Mutation trials on a nanobody against a Variovorax surface antigen

Target, an outer membrane surface antigen from Variovorax (possibly one domain of it): MHRSEGIRWLVAAAAALVTMSADARPMDFYNGIRDQPITRFSKADVDVMTKTINKALDGEDGVTTKWESGSNASGSVTPSKDPKGRPGCKLARVENRHGSLQNAGDYIFCRNKSTAKGAPPWQVVGPWSGN

Starting nanobody, numbered sequentially along the chain: QVQLVESGGGLVQAGGSLRLSCAASGITSDINVMGWYRQAPGKERELVAGIILVLGGPYYADSVKGRFTISRDNAKNTVYLQMNSLKPEDTAVYYCAAAEPGKLDKPYWGQGTQVTVSS

Co-folded model of the target and the binder:
Amino acid sequence: MHRSEGIRWLVAAAAALVTMSADARPMDFYNGIRDQPITRFSKADVDVMTKTINKALDGEDGVTTKWESGSNASGSVTPSKDPKGRPGCKLARVENRHGSLQNAGDYIFCRNKSTAKGAPPWQVVGPWSGN
Amino acid sequence: QVQLVESGGGLVQAGGSLRLSCAASGITSDINVMGWYRQAPGKERELVAGIILVLGGPYYADSVKGRFTISRDNAKNTVYLQMNSLKPEDTAVYYCAAAEPGKLDKPYWGQGTQVTVSS
């Protein structure tokens, strides 16, 4: 059957092209966040930030760990107790800067139970709004 | 490089639930943003939900807030969309998208999965 393999691939490629033609802009739901420091970070910046978060969470509560990457990216992480006392979890204040962009937020991190290679020691559960 | 495969679509009655999955394969260690878009017949593709995998909470379109939940399996390169209280208006092809840091203008797209909600 001459059509099965080639035609299926061609149809899939055409479908992918159709799905992208409706909006040339990537991931528009991030328009409100693309002026946030983290969306401007390079891969290297994200790696430094991630290492700093894990180091701070392994450290003493209340101690701020700062980081810098390249000429434009920097931040800090300050851990504290999880307000709800969840086992294996901490609250962290994360501050980020990229050039003139800067922000800060509070996030809950819990120890990652996965032992898969590349799994981070701490996994963000989500932002914390004070309740 | 990165391939995204959606699954979990189907036909469901209004008020029902479906759970979509998006499995990422290939060189996925650099993916830090994933999300779901949908396109209904005769309409433009629209945002449904997104998540920043490294740091950040979920984001939702107003039309799905309170009904849909995006989540991630930390042990797998998989993102889920739990869709509850489905309405006929949710009928669409649902597409997974993913992006690398600093490359939000060059996302990867899946082929889509059909969701049909009957009244």
């Amino acid at each position: 059957m001459h059509r099965s393999e080639g035609i299926r691939w061609l149809v899939a490629a055409a479908a992918a092209l159709v799905t992208m033609s409706a909006d040339a802009r990537p991931m528009d739901f991030y328009n409100g966040i693309r002026d946030q420091p983290i969306t401007r970070f390079s891969k290297a910046d994200v790696d430094v930030m991630t290492k700093t978060i894990n180091k701070a969470l392994d450290g003493e509560d209340g101690v701020t760990t700062k980081w810098e990457s390249g000429s434009n990216a920097s931040g800090s992480v300050t851990p504290s107790k999880d307000p709800k006392g969840r086992p294996g979890c901490k609250l962290a204040r994360v501050e980020n800067r990229h050039g003139s962009l800067q922000n800060a937020g509070d996030y809950i991190f819990c120890r990652n139970k996965s032992t898969a290679k590349g799994a981070p020691p701490w996994q963000v559960v989500g932002p914390w709004s004070g309740n | 490089q990165v391939q995204l495969v959606e699954s979990g679509g189907g036909l469901v009655q209004a008020g029902g639930s479906l759970r979509l999955s998006c499995a990422a394969s290939g060189i996925t260690s650099d993916i830090n943003v994933m999300g779901w878009y949908r396109q209904a017949p005769g309409k433009e593709r629209e945002l449904v939900a997104g998540i920043i995998l490294v740091l950040g909470g979920p984001y939702y379109a107003d039309s799905v807030k309170g009904r849909f939940t995006i989540s991630r399996d930390n042990a797998k390169n998989t993102v889920y969309l739990q869709m509850n209280s489905l309405k006929p208006e949710d009928t669409a092809v649902y597409y997974c998208a993913a992006a690398e840091p600093g490359k939000l203008d060059k996302p990867y797209w899946g082929q889509g999965t059909q969701v049909t909600v009957s009244s």

All structures and binding effects described here were predicted by computation, and none was measured.

Trial 1 made L53T in CDR2, where the leucine had only grazed target V124. The variant was a poorer predicted binder than its parent, the best design so far, and was dropped. It could not be placed reliably on the target, and the leucine's marginal contact did little to explain the loss.

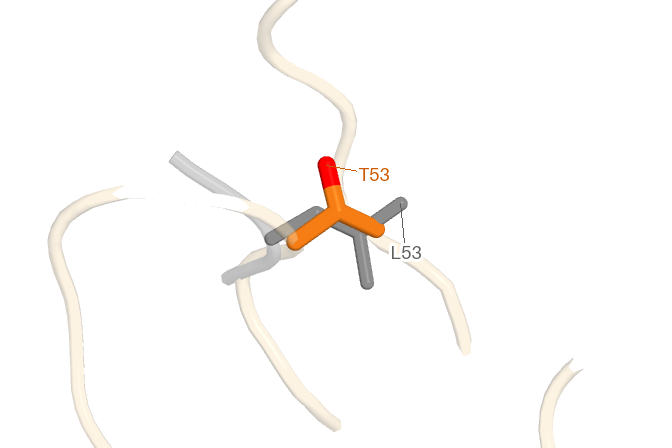
L53T overlaid on the parent's pose, with the old side chain gray and the new one orange; target residues, blue in close-ups, are too distant to appear here. The close-ups each come from a single predicted structure, whose polar contacts are dashed; a bond that most other predictions lack is treated as absent in the text.

Trial 2 combined I52M+L55R in CDR2. I52 had rested on target I33, and L55 among target I38, V94, Y107 and F109. The pair was predicted to bind far worse and was discarded. No dependable pose emerged. Putting a charged arginine into a hydrophobic patch was the likely problem, although neither mutation was tested alone.

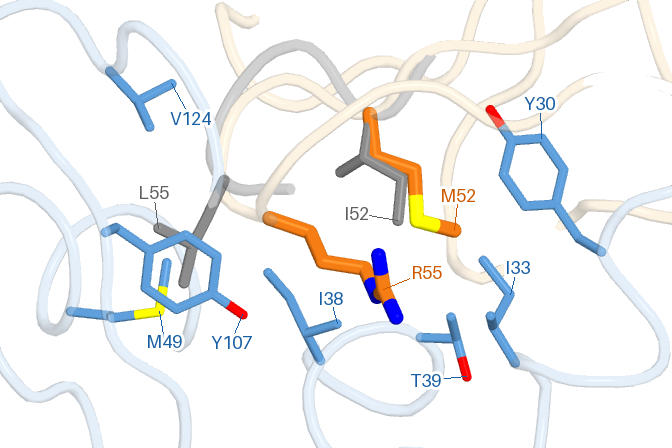
I52M+L55R overlaid on the parent's pose, with target I33, I38, M49 and Y107 among the residues drawn.

Trial 3 tested V33D+L55Y. V33 in CDR1 had lain against target F29 and Y30, while L55 occupied the patch around target I38 and Y107. This variant underperformed badly in silico, and the parent stayed. Its position on the target was uncertain. Either a carboxylate beside aromatic rings or a hydroxyl in a nonpolar patch could have been costly to bury.

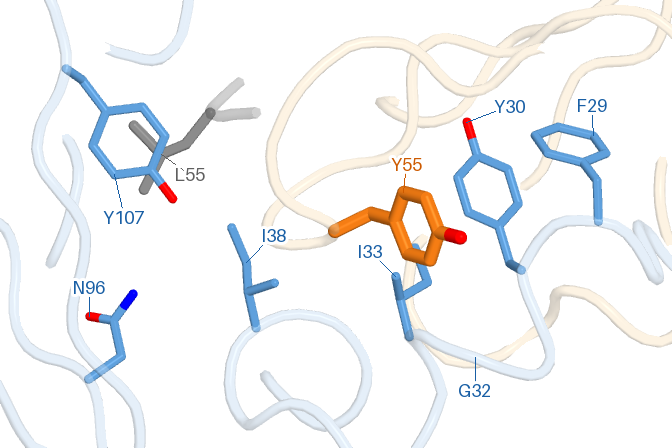
L55Y overlaid on the parent's pose, with target residues including I38, N96 and Y107.

Trial 4 made V33F alone, replacing the same valine next to target F29 and Y30. Predicted binding was about the same, and the mutation was not kept. F33 found no lasting contact, and the pose shifted: binder E46 reached target F29, while binder I52 and Y59 left target I33 and Y30, respectively. The complex seemed to accommodate the larger ring by rearranging, with no net benefit.

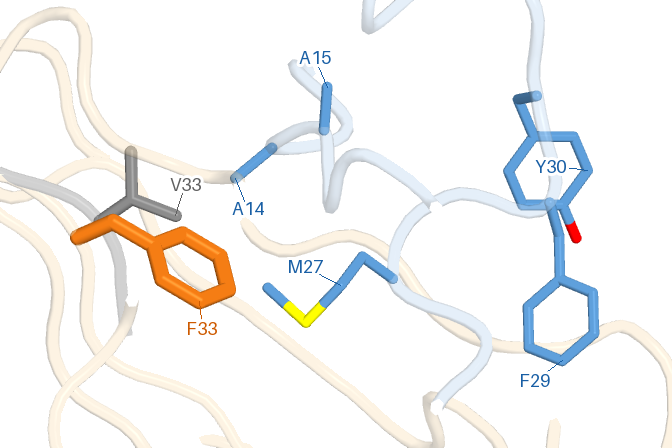
V33F with target A14, A15, M27, F29 and Y30.

Trial 5 paired V54W+L55I in CDR2. V54 had touched target V46, and L55 the cluster of target I38, V94, Y107 and F109. The result was a poorer predicted binder, which was set aside. There was no trustworthy pose from which to read contacts. The bulky tryptophan or the beta-branched isoleucine may have fitted badly, since a hydrophobic side chain also needs a suitable shape.

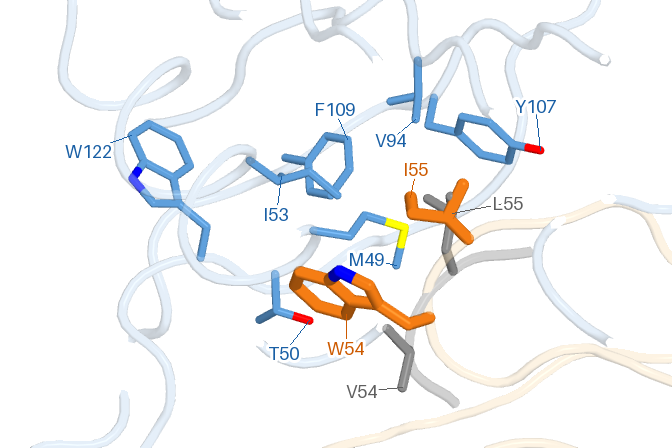
V54W+L55I with target M49, T50, I53, V94, Y107, F109 and W122.

Trial 6 introduced G57T in CDR2, at a glycine that had just brushed target P127. The variant outperformed the parent in silico by a wide margin and became the new parent. T57 itself only skimmed target Y107 and P127. Around it, binder I52 moved from target I33 to T39, binder Y59 exchanged target Y30 for G32, binder P58 met target P127, and binder L47 left target F29. Threonine allows fewer backbone conformations than glycine, so it may have helped by settling the loop and repositioning its neighbours.

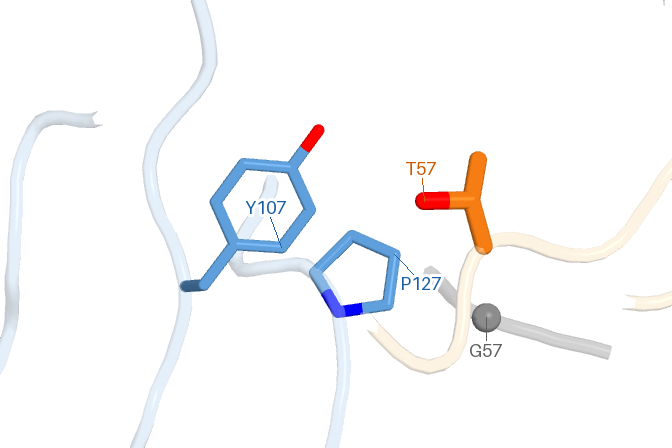
G57T with target Y107 and P127.

Trial 7 made Y59M+L104Y. Y59 in CDR2 had contacted target G32 and I33, and L104 in CDR3 had contacted target T39. The variant was predicted to bind about as well as the parent, which was retained. M59 kept the same partners, and Y104 added target Y30, but the backbone hydrogen bond between binder G102 and target F41 disappeared. The gain and the loss may have cancelled.

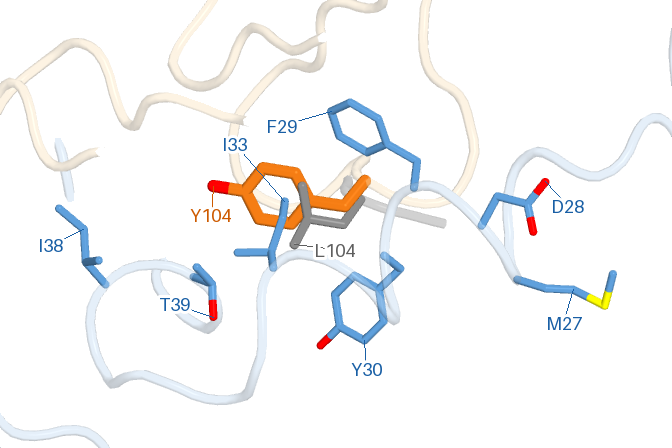
L104Y with target residues including F29, Y30, I38 and T39.

Trial 8 tested Y59H+P107M, changing the tyrosine beside target G32 and I33 and a CDR3 proline that had sat on target P26 and M27. The pair underperformed in silico and was not carried forward. H59 preserved the tyrosine's contacts. M107 stayed on target P26 but traded M27 for F29, which binder L47 also reached. Losing the proline's rigidity may have hurt, though the more polar histidine could also have contributed.

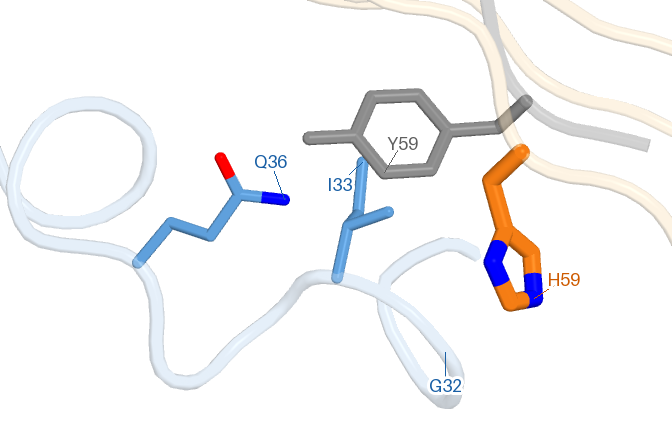
Y59H with target G32, I33 and Q36.

Trial 9 combined I52Y+P101E. I52 had lain along target Q36, I38 and T39, and P101 in CDR3 against target S42, K43 and V46. This was a far poorer predicted binder, and both mutations were dropped. Y52 touched target I38 and hydrogen-bonded to its backbone, while E101 bonded to the backbone of target K43. However, the proline's packing and the bond from binder G102 to target F41 were gone, binder D30 stopped packing against target K43, and binder V54 slid from target M49 to V46. The new hydrogen bonds apparently could not repay the disturbed fit.

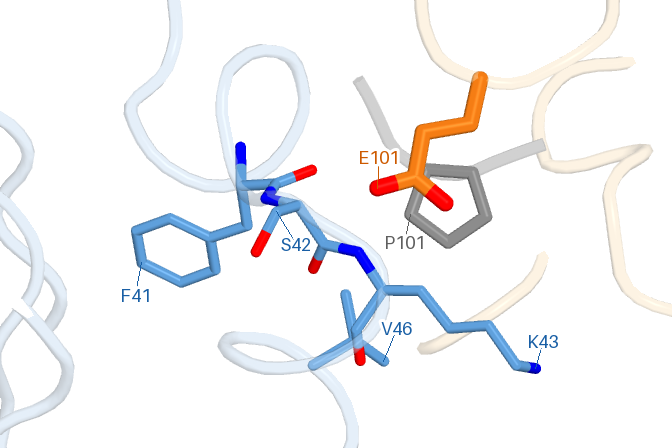
P101E with target F41, S42, K43 and V46.

Trial 10 made P107Q alone, at the proline next to target P26 and M27. The variant was predicted to bind worse, so the proline stayed. Q107 held both contacts and added a hydrogen bond to the backbone of target M27. Elsewhere, binder L47 gained target F29 and binder I52 lost target T39. Together with trial 8, this suggested that the proline's restraint on CDR3 mattered more than an extra contact.

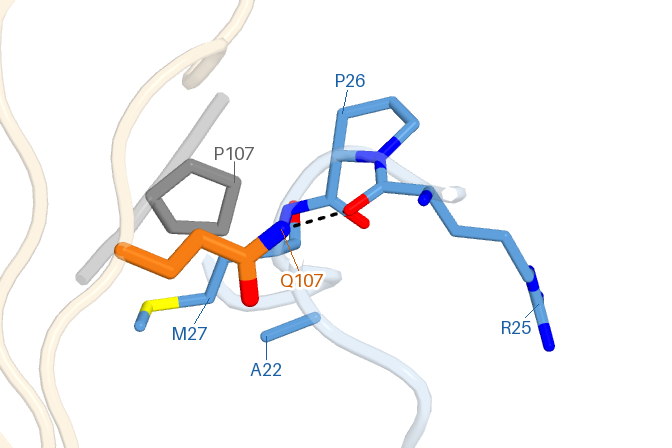
P107Q with target A22, R25, P26 and M27.

Trial 11 paired Y59F+P101S. The tyrosine had touched target G32 and I33, and the proline target S42, K43 and V46. The variant came out roughly level with the parent in silico and was not adopted. F59 leaned on target F29 and I33, while S101 made only glancing contacts. Binder L104 gained a backbone hydrogen bond with target F29 and binder D105 reached target Y30, although binder I52 left target T39. Those gains may have offset the lighter packing at position 101.

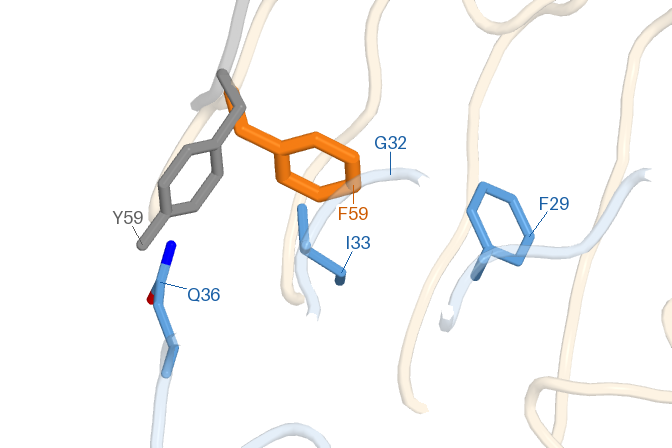
Y59F with target F29, G32, I33 and Q36.

Trial 12 tested N32D+G102I. N32 in CDR1 had lightly touched target I38 and T39, and G102 in CDR3 had shared a backbone hydrogen bond with target F41. The variant was a poorer predicted binder and was discarded. Neither new residue held a stable contact, and the pose moved, drawing binder D30 and P101 off target K43 and binder V54 off target M49. Isoleucine may have been unable to adopt the glycine's conformation, or aspartate may have been unwelcome beside the nonpolar target I38.

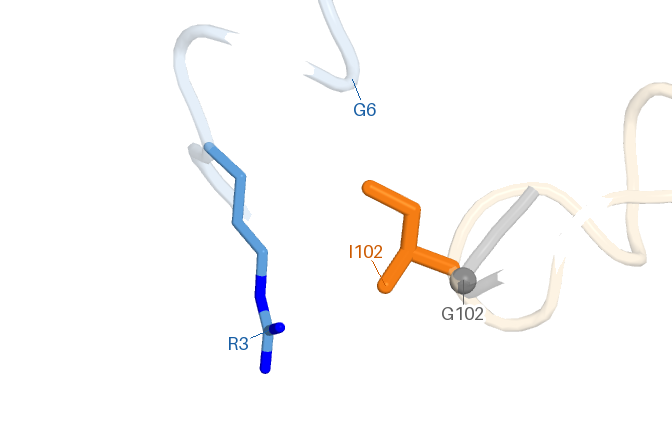
G102I with the parent overlaid on the variant's pose, showing target R3 and G6.

Trial 13 made L55F+G56N in CDR2. In this parent L55 had rested on target I38 and Y107, while G56 had faint contact with target V124, G126 and P127. The pair was predicted to bind better, and the variant became the parent. F55 kept the leucine's partners and extended to target M49 and V94, and N56 hydrogen-bonded to the backbone of target V125. Binder I52, P58 and Y59 gave up the contacts gained in trial 6. A wholly nonpolar ring plausibly filled the patch more completely while the amide secured the adjacent strand, but their contributions could not be separated.

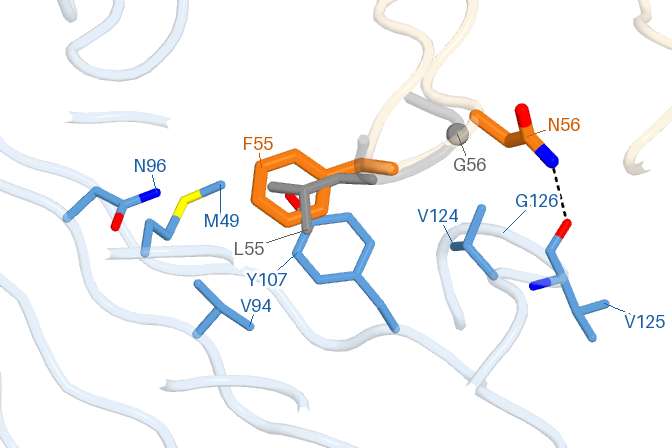
L55F+G56N with target M49, V94, N96, Y107, V124, V125 and G126.

Trial 14 combined N56H+T57V. N56 had bonded to the backbone of target V125, and T57 had lain at the edge of target Y107 and P127. The variant underperformed in silico, leaving the parent in place. H56 maintained the hydrogen bond and pressed on target V124, V57 settled against target Y107, and binder F55 reached target I53 and F109. These added contacts did not explain the decline.

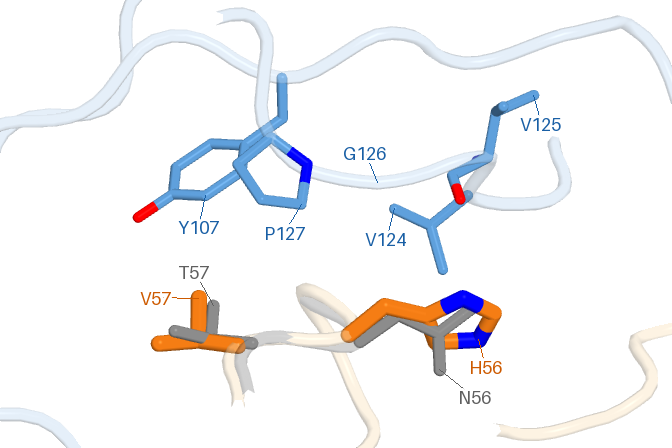
N56H+T57V with target Y107, V124, V125, G126 and P127.

Trial 15 tested N56F+P101Q, replacing the asparagine bonded to target V125 and the proline against target S42, K43 and V46. It was predicted to bind far worse and was rejected. F56 touched target V124 but could not supply the side-chain hydrogen bond. Q101 bonded to the backbone of target I38 and F41, while binder G102 lost its own bond to that F41, and binder V54 and L104 left target M49 and F29, respectively. The missing bond at 56 may have mattered, and a long polar side chain at 101 may have disturbed CDR3, as in trial 9.

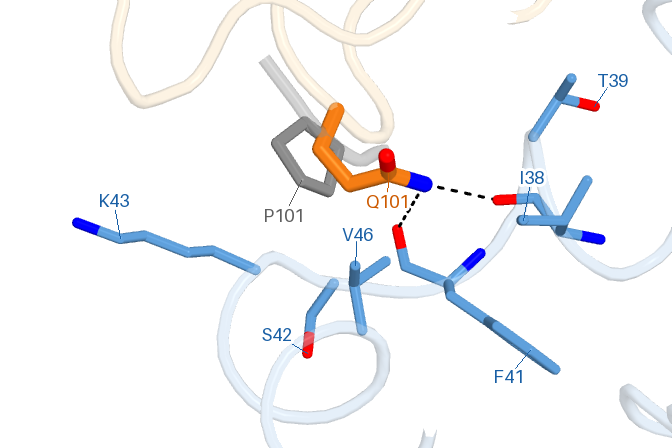
P101Q with target I38, T39, F41, S42, K43 and V46.

Trial 16 made N32L+E100R. N32 had only grazed target I38 and V46, and E100 in CDR3 had no consistent target contact. The variant was a better predicted binder and replaced the parent. L32 packed against target I38, whereas R100 found no steady partner. The pose shifted, bringing binder R45, I52 and A97 onto target M27, I33 and F29, respectively; the losses included the salt bridge between binder D30 and target K43. Leucine probably suited the nonpolar surface better than asparagine, but an indirect effect of the charge reversal remained possible.

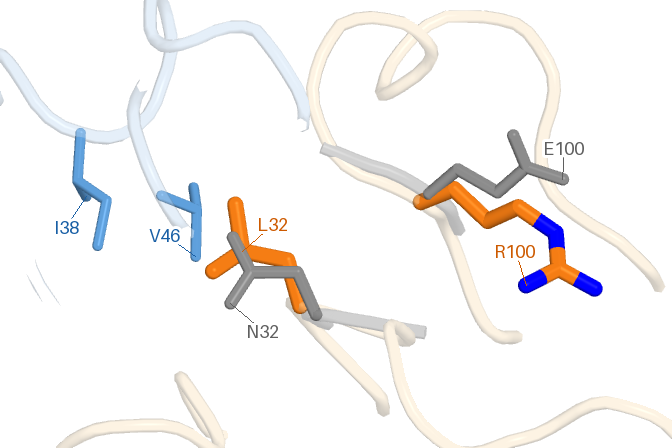
N32L+E100R with target I38 and V46.

The best design overall carried N32L+L55F+G56N+T57V's threonine counterpart G57T and E100R, in full N32L+L55F+G56N+G57T+E100R. It had a confidently modelled interface and was predicted to bind far better than the starting nanobody.

Final sequence: QVQLVESGGGLVQAGGSLRLSCAASGITSDILVMGWYRQAPGKERELVAGIILVFNTPYYADSVKGRFTISRDNAKNTVYLQMNSLKPEDTAVYYCAAARPGKLDKPYWGQGTQVTVSS

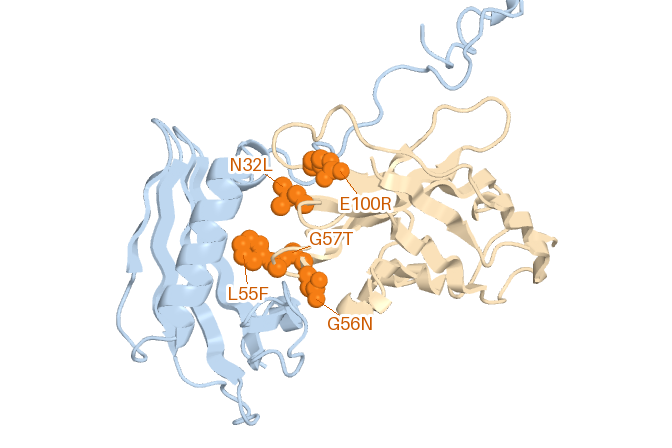
The whole final complex, with the target pale blue, the binder pale orange and the side chains that differ from the start as orange spheres.

Against this target, the predictions favored nonpolar packing supported by hydrogen bonds to the target's backbone. Binder F55 covered target I38, M49, V94 and Y107, flanked by the aliphatic binder residues L32, I52 and V54. Small polar side chains were preferred next to it: asparagine at 56, bonding to target V125, and threonine at 57, the only mutation to give a gain when tested alone. In CDR3 the predictions favored a compact residue at 101 beside target S42, K43 and V46, glycine at 102 for the backbone bond to target F41, and proline at 107. Binder V33, Y37, R45, L104, D105 and W109 helped enclose the target loop from M27 to Y30, while binder position 59 appeared to accept tyrosine, phenylalanine or methionine against target I33.

The predictions disfavored threonine at binder position 53 and glutamine at 107. With less certainty, because the mutations came in pairs, they also argued against charged or hydroxyl-bearing side chains at 55, aspartate at 32 or 33, aromatic rings at 52, 54 or 56, long polar side chains at 101 and bulk at 102. Extra contacts alone did not reliably improve predicted binding, particularly where they displaced existing ones.